# Nanobody design against a VbhA domain protein

The target is an antitoxin VbhA domain-containing protein from Gammaproteobacteria.

Target sequence: MATKPKKPLVNPTPAIRNTDQRKNDLIVEMTDQAYMDGASHEEVGELQQQIKNGTYSSGDWERKVASWY

Starting nanobody sequence: QVQLVESGGGLVQAGGSLRLSCAASRRDISLEVMAWFRQAPGKEREFVAKINRVDGSTTYGDSVKGRFTISRDNAEYLVYLQMDSLKPEDTAVYYCAASLLYLATDSEEDYSYWGQGTQVTVSS

All structures and effects on binding described here are computed predictions, not measurements.

## CDR3 and CDR1 against the target's helices

Round 1 swaps L to W at position 100, in the binder's CDR3 loop (numbering runs sequentially along each chain). By the model, the variant is less likely to bind. L100 rests against target N24, I27 and V28, and its backbone hydrogen-bonds to target Q48. With W100 there is no reliable pose, perhaps because the indole is too bulky for this patch. The starting design remains the parent sequence, the best so far and the base for the next swap.

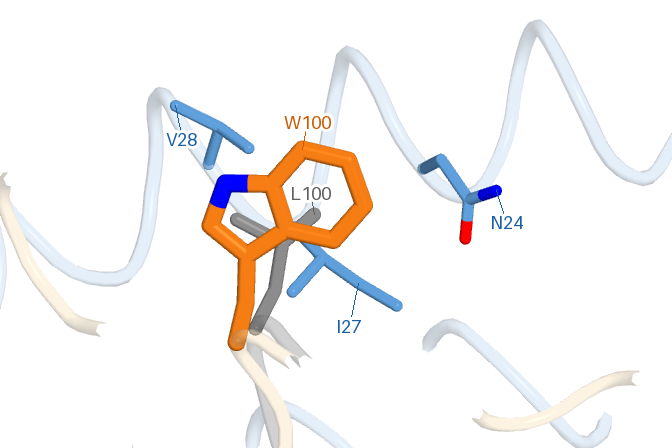
L to W at position 100 beside target N24, I27 and V28, with the old side chain gray, the new one orange and target residues blue. Each close-up shows one of several predicted models, with close polar atoms joined by dashes; the discussion ignores those that don't recur across predictions.

Round 2 swaps E to H at position 32, in CDR1, and the model finds this design more likely to bind. E32 hydrogen-bonds to target Y35. H32 does so too and also packs against the tyrosine, with a shift in the pose. A ring with polar atoms plausibly suits Y35 better than a carboxylate does. H32 joins the parent sequence.

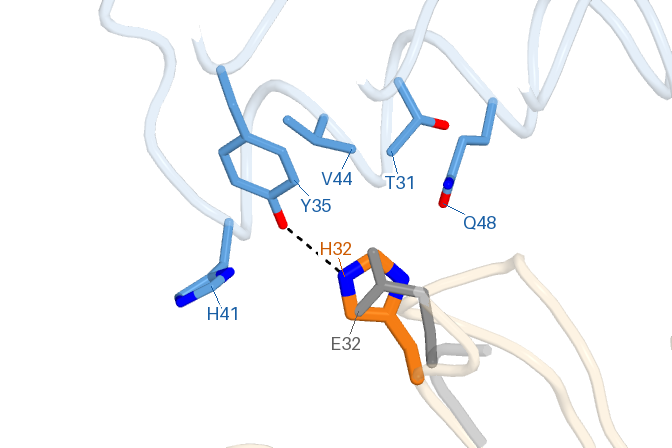
E to H at position 32, with target T31, Y35 and H41.

In round 3, Y to Q at position 102 makes predicted binding far less likely. Binder Y102 lies over target H41, E42 and G45, with a backbone hydrogen bond to target Q48, whereas the Q102 variant cannot be placed with confidence. Glycine leaves an open spot on a helix, which a flat ring probably covers better than a flexible amide.

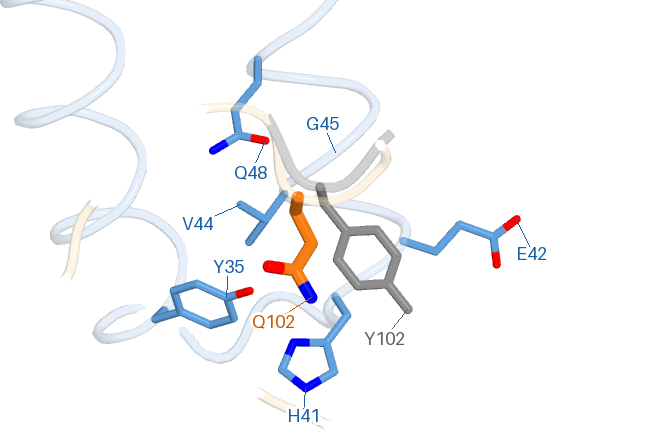
Y to Q at position 102, with target H41, E42, G45 and Q48.

Round 4 pairs Y to F at position 111 with S to Q at position 112. The model rates the pair far less likely to bind. In the parent sequence, Y111 has no steady contact with the target, while S112 hydrogen-bonds to target N24. The variant has no dependable pose, and this round alone cannot separate the two swaps.

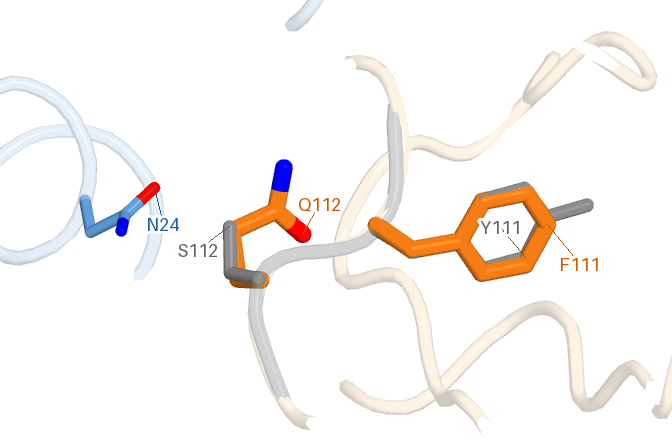
Y to F at position 111 and S to Q at position 112, overlaid on the parent's pose near target N24.

Round 5 tries L to N at position 100, which is far less likely to bind in the model. The parent's leucine meets target I27 and V28, and with asparagine no clear binding mode emerges. The two side chains are similar in size, so the likely problem is a polar amide facing a hydrophobic patch.

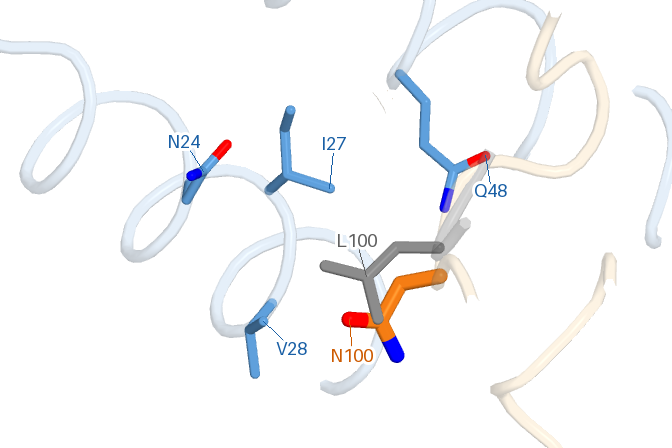
L to N at position 100, with target N24, I27, V28 and Q48.

Round 6 makes S to Q at position 112 alone, and the computed chance of binding falls sharply. The small serine hydrogen-bonds to target N24, but the longer glutamine leaves the complex unresolved. In this parent sequence, that swap is enough to cause a loss like the one in round 4.

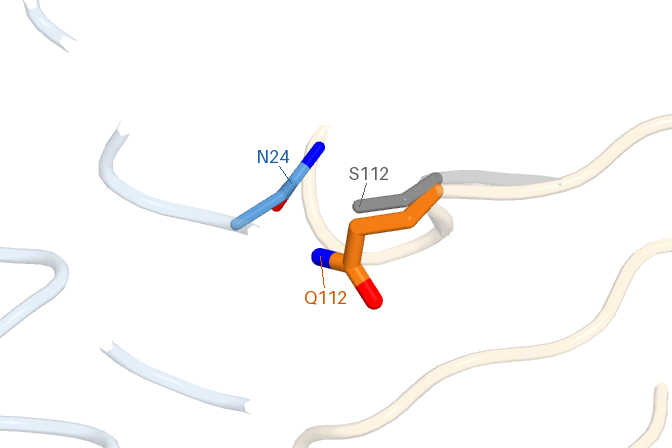
S to Q at position 112, overlaid on the parent's pose near target N24.

Round 7 combines L to N at position 100 with Y to W at position 102. Binding is far less likely, by the model. The original residues cover target I27 and V28 and the area around target G45, and the variant has no trustworthy pose. N100 is damaging by itself, so the effect of W102 is unknown.

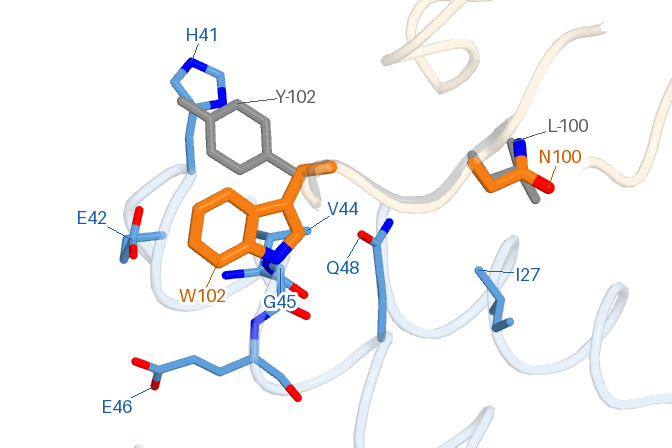
L to N at position 100 and Y to W at position 102, overlaid on the parent's pose near target I27, H41, G45 and Q48.

Round 8 swaps L to G at position 100 and L to Y at position 101, leaving the design far less likely to bind by the model. Together the leucines contact target I27, V28, Q48 and K52, and without them the placement is uncertain. Glycine removes a hydrophobic side chain and may loosen the loop, though the tyrosine could also contribute.

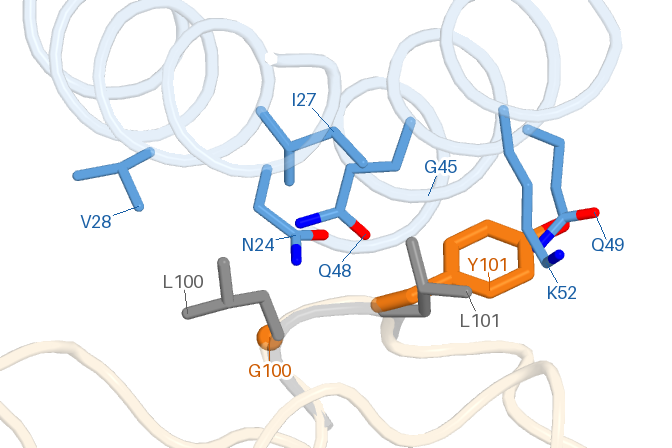
L to G at position 100 and L to Y at position 101, overlaid on the parent's pose near target I27, V28, Q48 and K52.

## Around target K52 and Y35

In round 9, the swap is E to Y at position 109, and the model judges binding far less likely. Binder E109 only grazes target K52, yet the Y109 variant has no reliable pose. Losing a negative charge near the lysine may matter, but so faint a contact does not explain so large a drop.

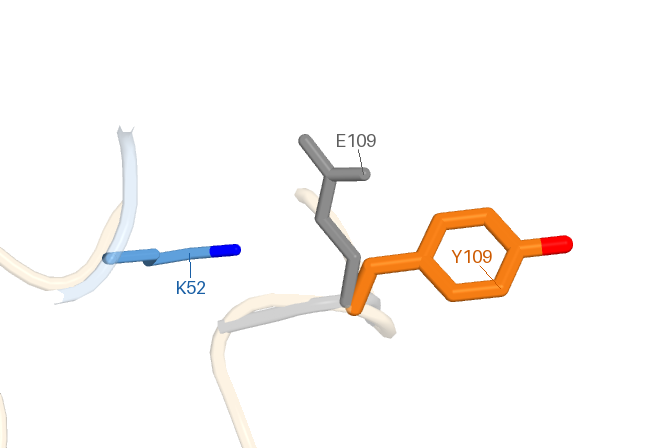
E to Y at position 109, overlaid on the parent's pose near target K52.

Round 10 swaps S to L at position 30, in CDR1. The result is more likely to bind, by the model. S30 just brushes target T31 and D32, whereas L30 packs against target Y35, the tyrosine that binder H32 already meets. The gain probably comes from added nonpolar cover for that ring. The parent sequence now carries L30 and H32.

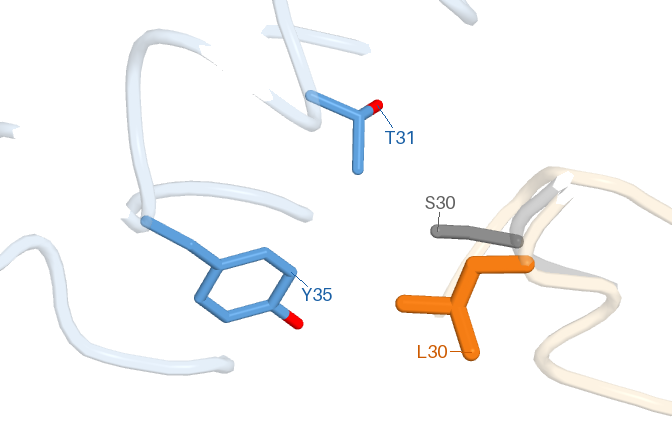
S to L at position 30 near target T31 and Y35, with the old binder overlaid on the new pose.

With D to E at position 110, round 11 gives a design the model considers less likely to bind. In this parent sequence, D110 lightly touches target K52. E110 makes only marginal contact with target Q49 and K52, and the pose moves. The charge is unchanged, which suggests that the extra length is unhelpful.

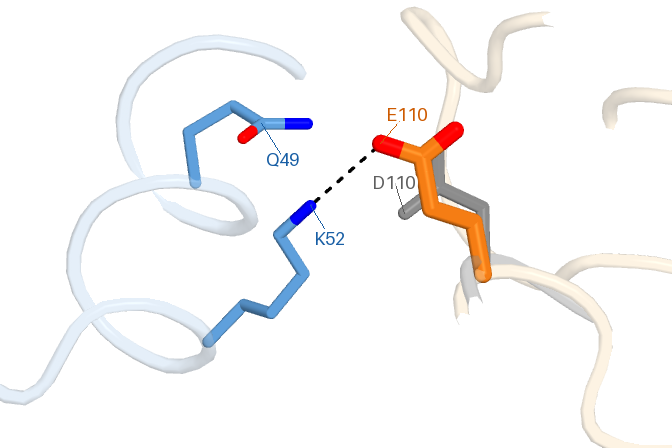
D to E at position 110 near target Q49 and K52, with the old binder overlaid on the new pose.

## CDR3 from target N24 to K52

Round 12 makes L to Y at position 101 alone, and predicted binding becomes less likely. L101 sits against target Q48 and K52. Y101 keeps both contacts and reaches target I27 as the pose shifts. The contacts do not explain the loss, although making room for the ring may disturb the fit nearby.

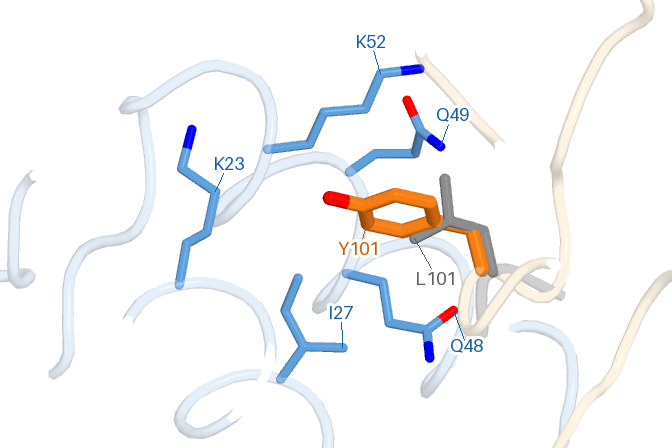
L to Y at position 101, with target I27, Q48 and K52.

Round 13 swaps Y to S at position 102. By the model, this variant is far less likely to bind. The tyrosine spans target H41, E42 and G45, while serine yields no convincing complex. As with glutamine, a polar side chain without a ring seems unable to replace that packing.

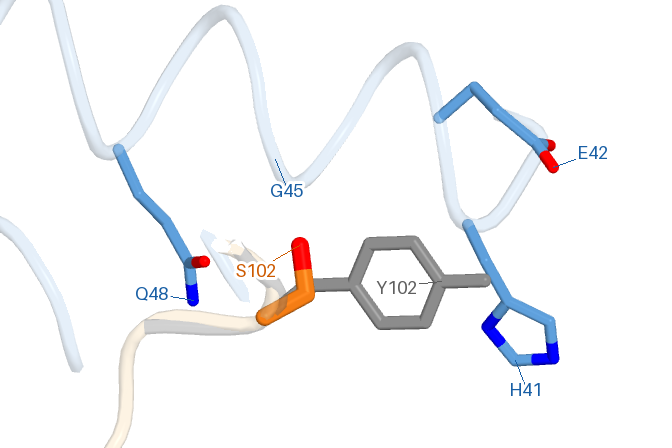
Y to S at position 102, overlaid on the parent's pose near target H41, E42, G45 and Q48.

In round 14, L to Y at position 100 greatly lowers the modelled likelihood of binding. Leucine's fit against target N24, I27 and V28 gives way to an uncertain pose. Taken with tryptophan and asparagine, this points to a site that needs both moderate size and a nonpolar surface.

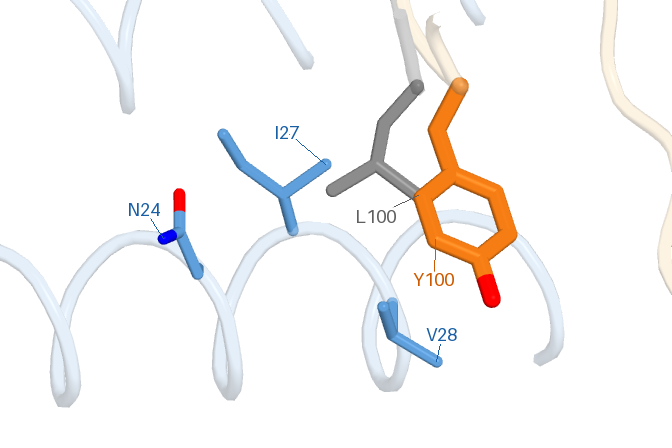
L to Y at position 100, with target N24, I27 and V28.

Round 15 tries L to S at position 101, which the model finds far less likely to bind. L101 packs against target Q48 and K52, and the S101 variant cannot be placed reliably. Glutamine and lysine have hydrocarbon stems beneath their polar tips, and serine is probably too short and polar to cover them.

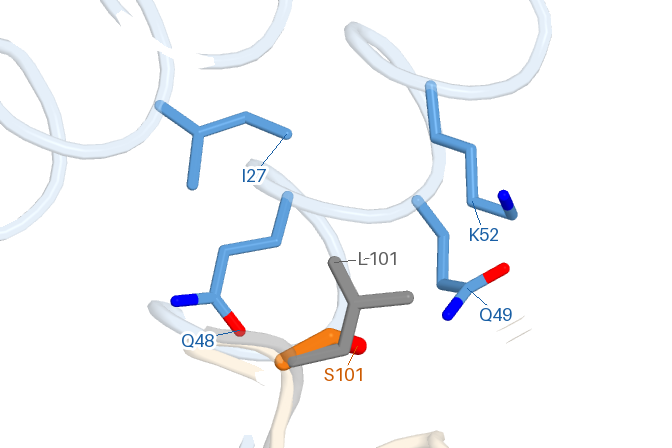
L to S at position 101, overlaid on the parent's pose near target Q48 and K52.

Round 16 again pairs Y to F at position 111 with S to Q at position 112. This time the design is more likely to bind, by the model. Like Y111, F111 makes no steady target contact, while Q112 packs against target N24 in place of serine's hydrogen bond. Neither swap is tested alone in this parent, so the credit belongs to the pair. The parent differs from that of round 4 only by L30, whose hold on target Y35 may steady the complex enough to accommodate the change. F111 and Q112 enter the parent sequence.

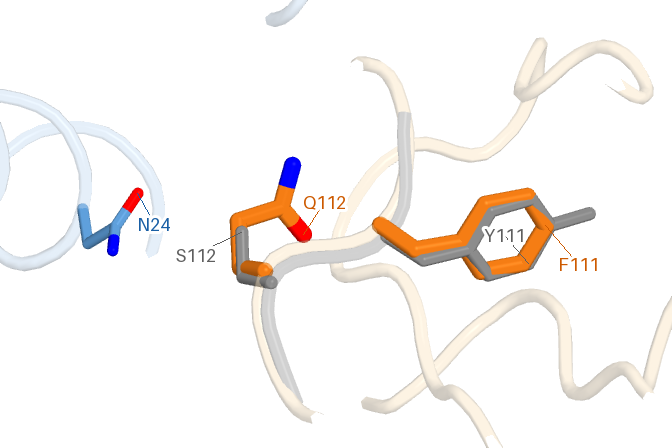
Y to F at position 111 and S to Q at position 112, with target N24.

Round 17 swaps Y to V at position 102, and the model rates binding less likely. V102 keeps the backbone hydrogen bond to target Q48 and packs against target H41, V44 and Q48, giving up E42 and G45. The pose shifts, and binder L30 and H32 lose their contacts with target Y35. The tyrosine at 102 may therefore help set the orientation that brings CDR1 onto the target.

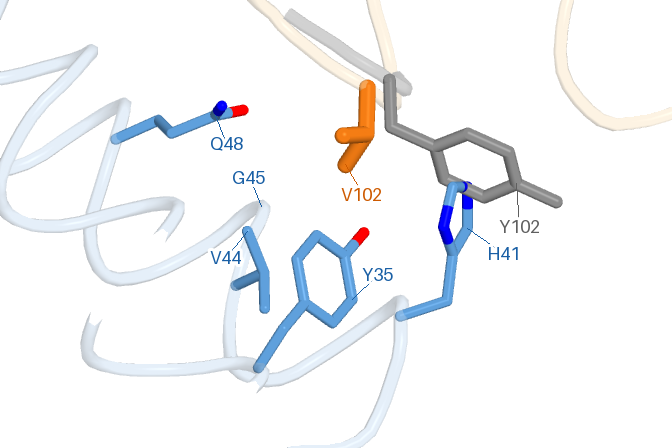
Y to V at position 102 near target Y35, H41, V44 and Q48, with the old binder overlaid on the new pose.

In round 18, E to D at position 109 leaves the design about as likely to bind, by the model. E109 has no steady target contact in this parent, and D109 just skims target K52 in a shifted pose. Set beside round 9, this suggests that charge matters more here than length. The parent sequence keeps E109.

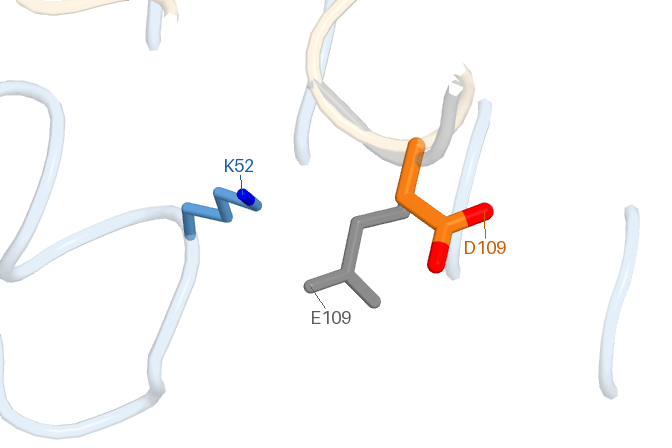
E to D at position 109, with target K52.

## The whole interface

The best design is the one from round 16. It carries S to L at position 30, E to H at position 32, Y to F at position 111 and S to Q at position 112. By the model, it is far more likely to bind than the starting nanobody, and its interface is predicted with confidence.

Final sequence: QVQLVESGGGLVQAGGSLRLSCAASRRDILLHVMAWFRQAPGKEREFVAKINRVDGSTTYGDSVKGRFTISRDNAEYLVYLQMDSLKPEDTAVYYCAASLLYLATDSEEDFQYWGQGTQVTVSS

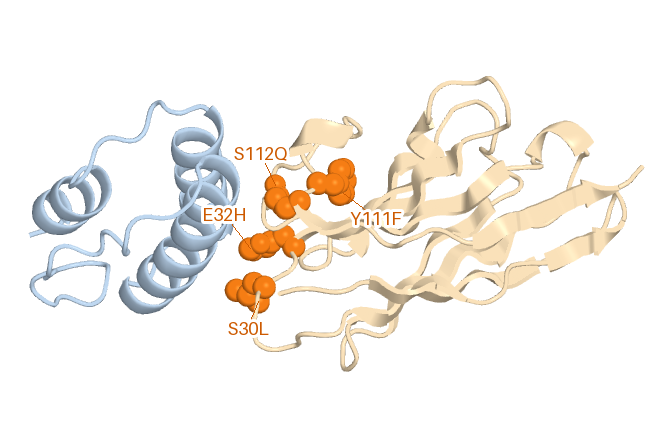
The whole final complex, with the target pale blue, the binder pale orange and side chains that differ from the start as orange spheres.

The predictions favor a hydrophobic CDR3 stretch laid against the target's helices. Binder L100 covers target I27 and V28, L101 lies along target Q48 and K52, and the ring of Y102 spans target H41, E42 and G45. The backbone at positions 100 and 102 hydrogen-bonds to target Q48. Binder I29, V54 and L103 add packing, though no round tests them.

In CDR1, the model prefers a nonpolar leucine at 30 and a hydrogen-bonding histidine at 32, both on target Y35. Near target K52, it favors either acid at binder position 109 and the shorter aspartate at 110, which forms a salt bridge with that lysine in the final design. Binder F111 and Q112 are favored together only in the parent that has L30.

The swaps to avoid, on these predictions, are aromatic or polar residues at 100, serine or tyrosine at 101, smaller or nonaromatic residues at 102, tyrosine at 109 and glutamate at 110.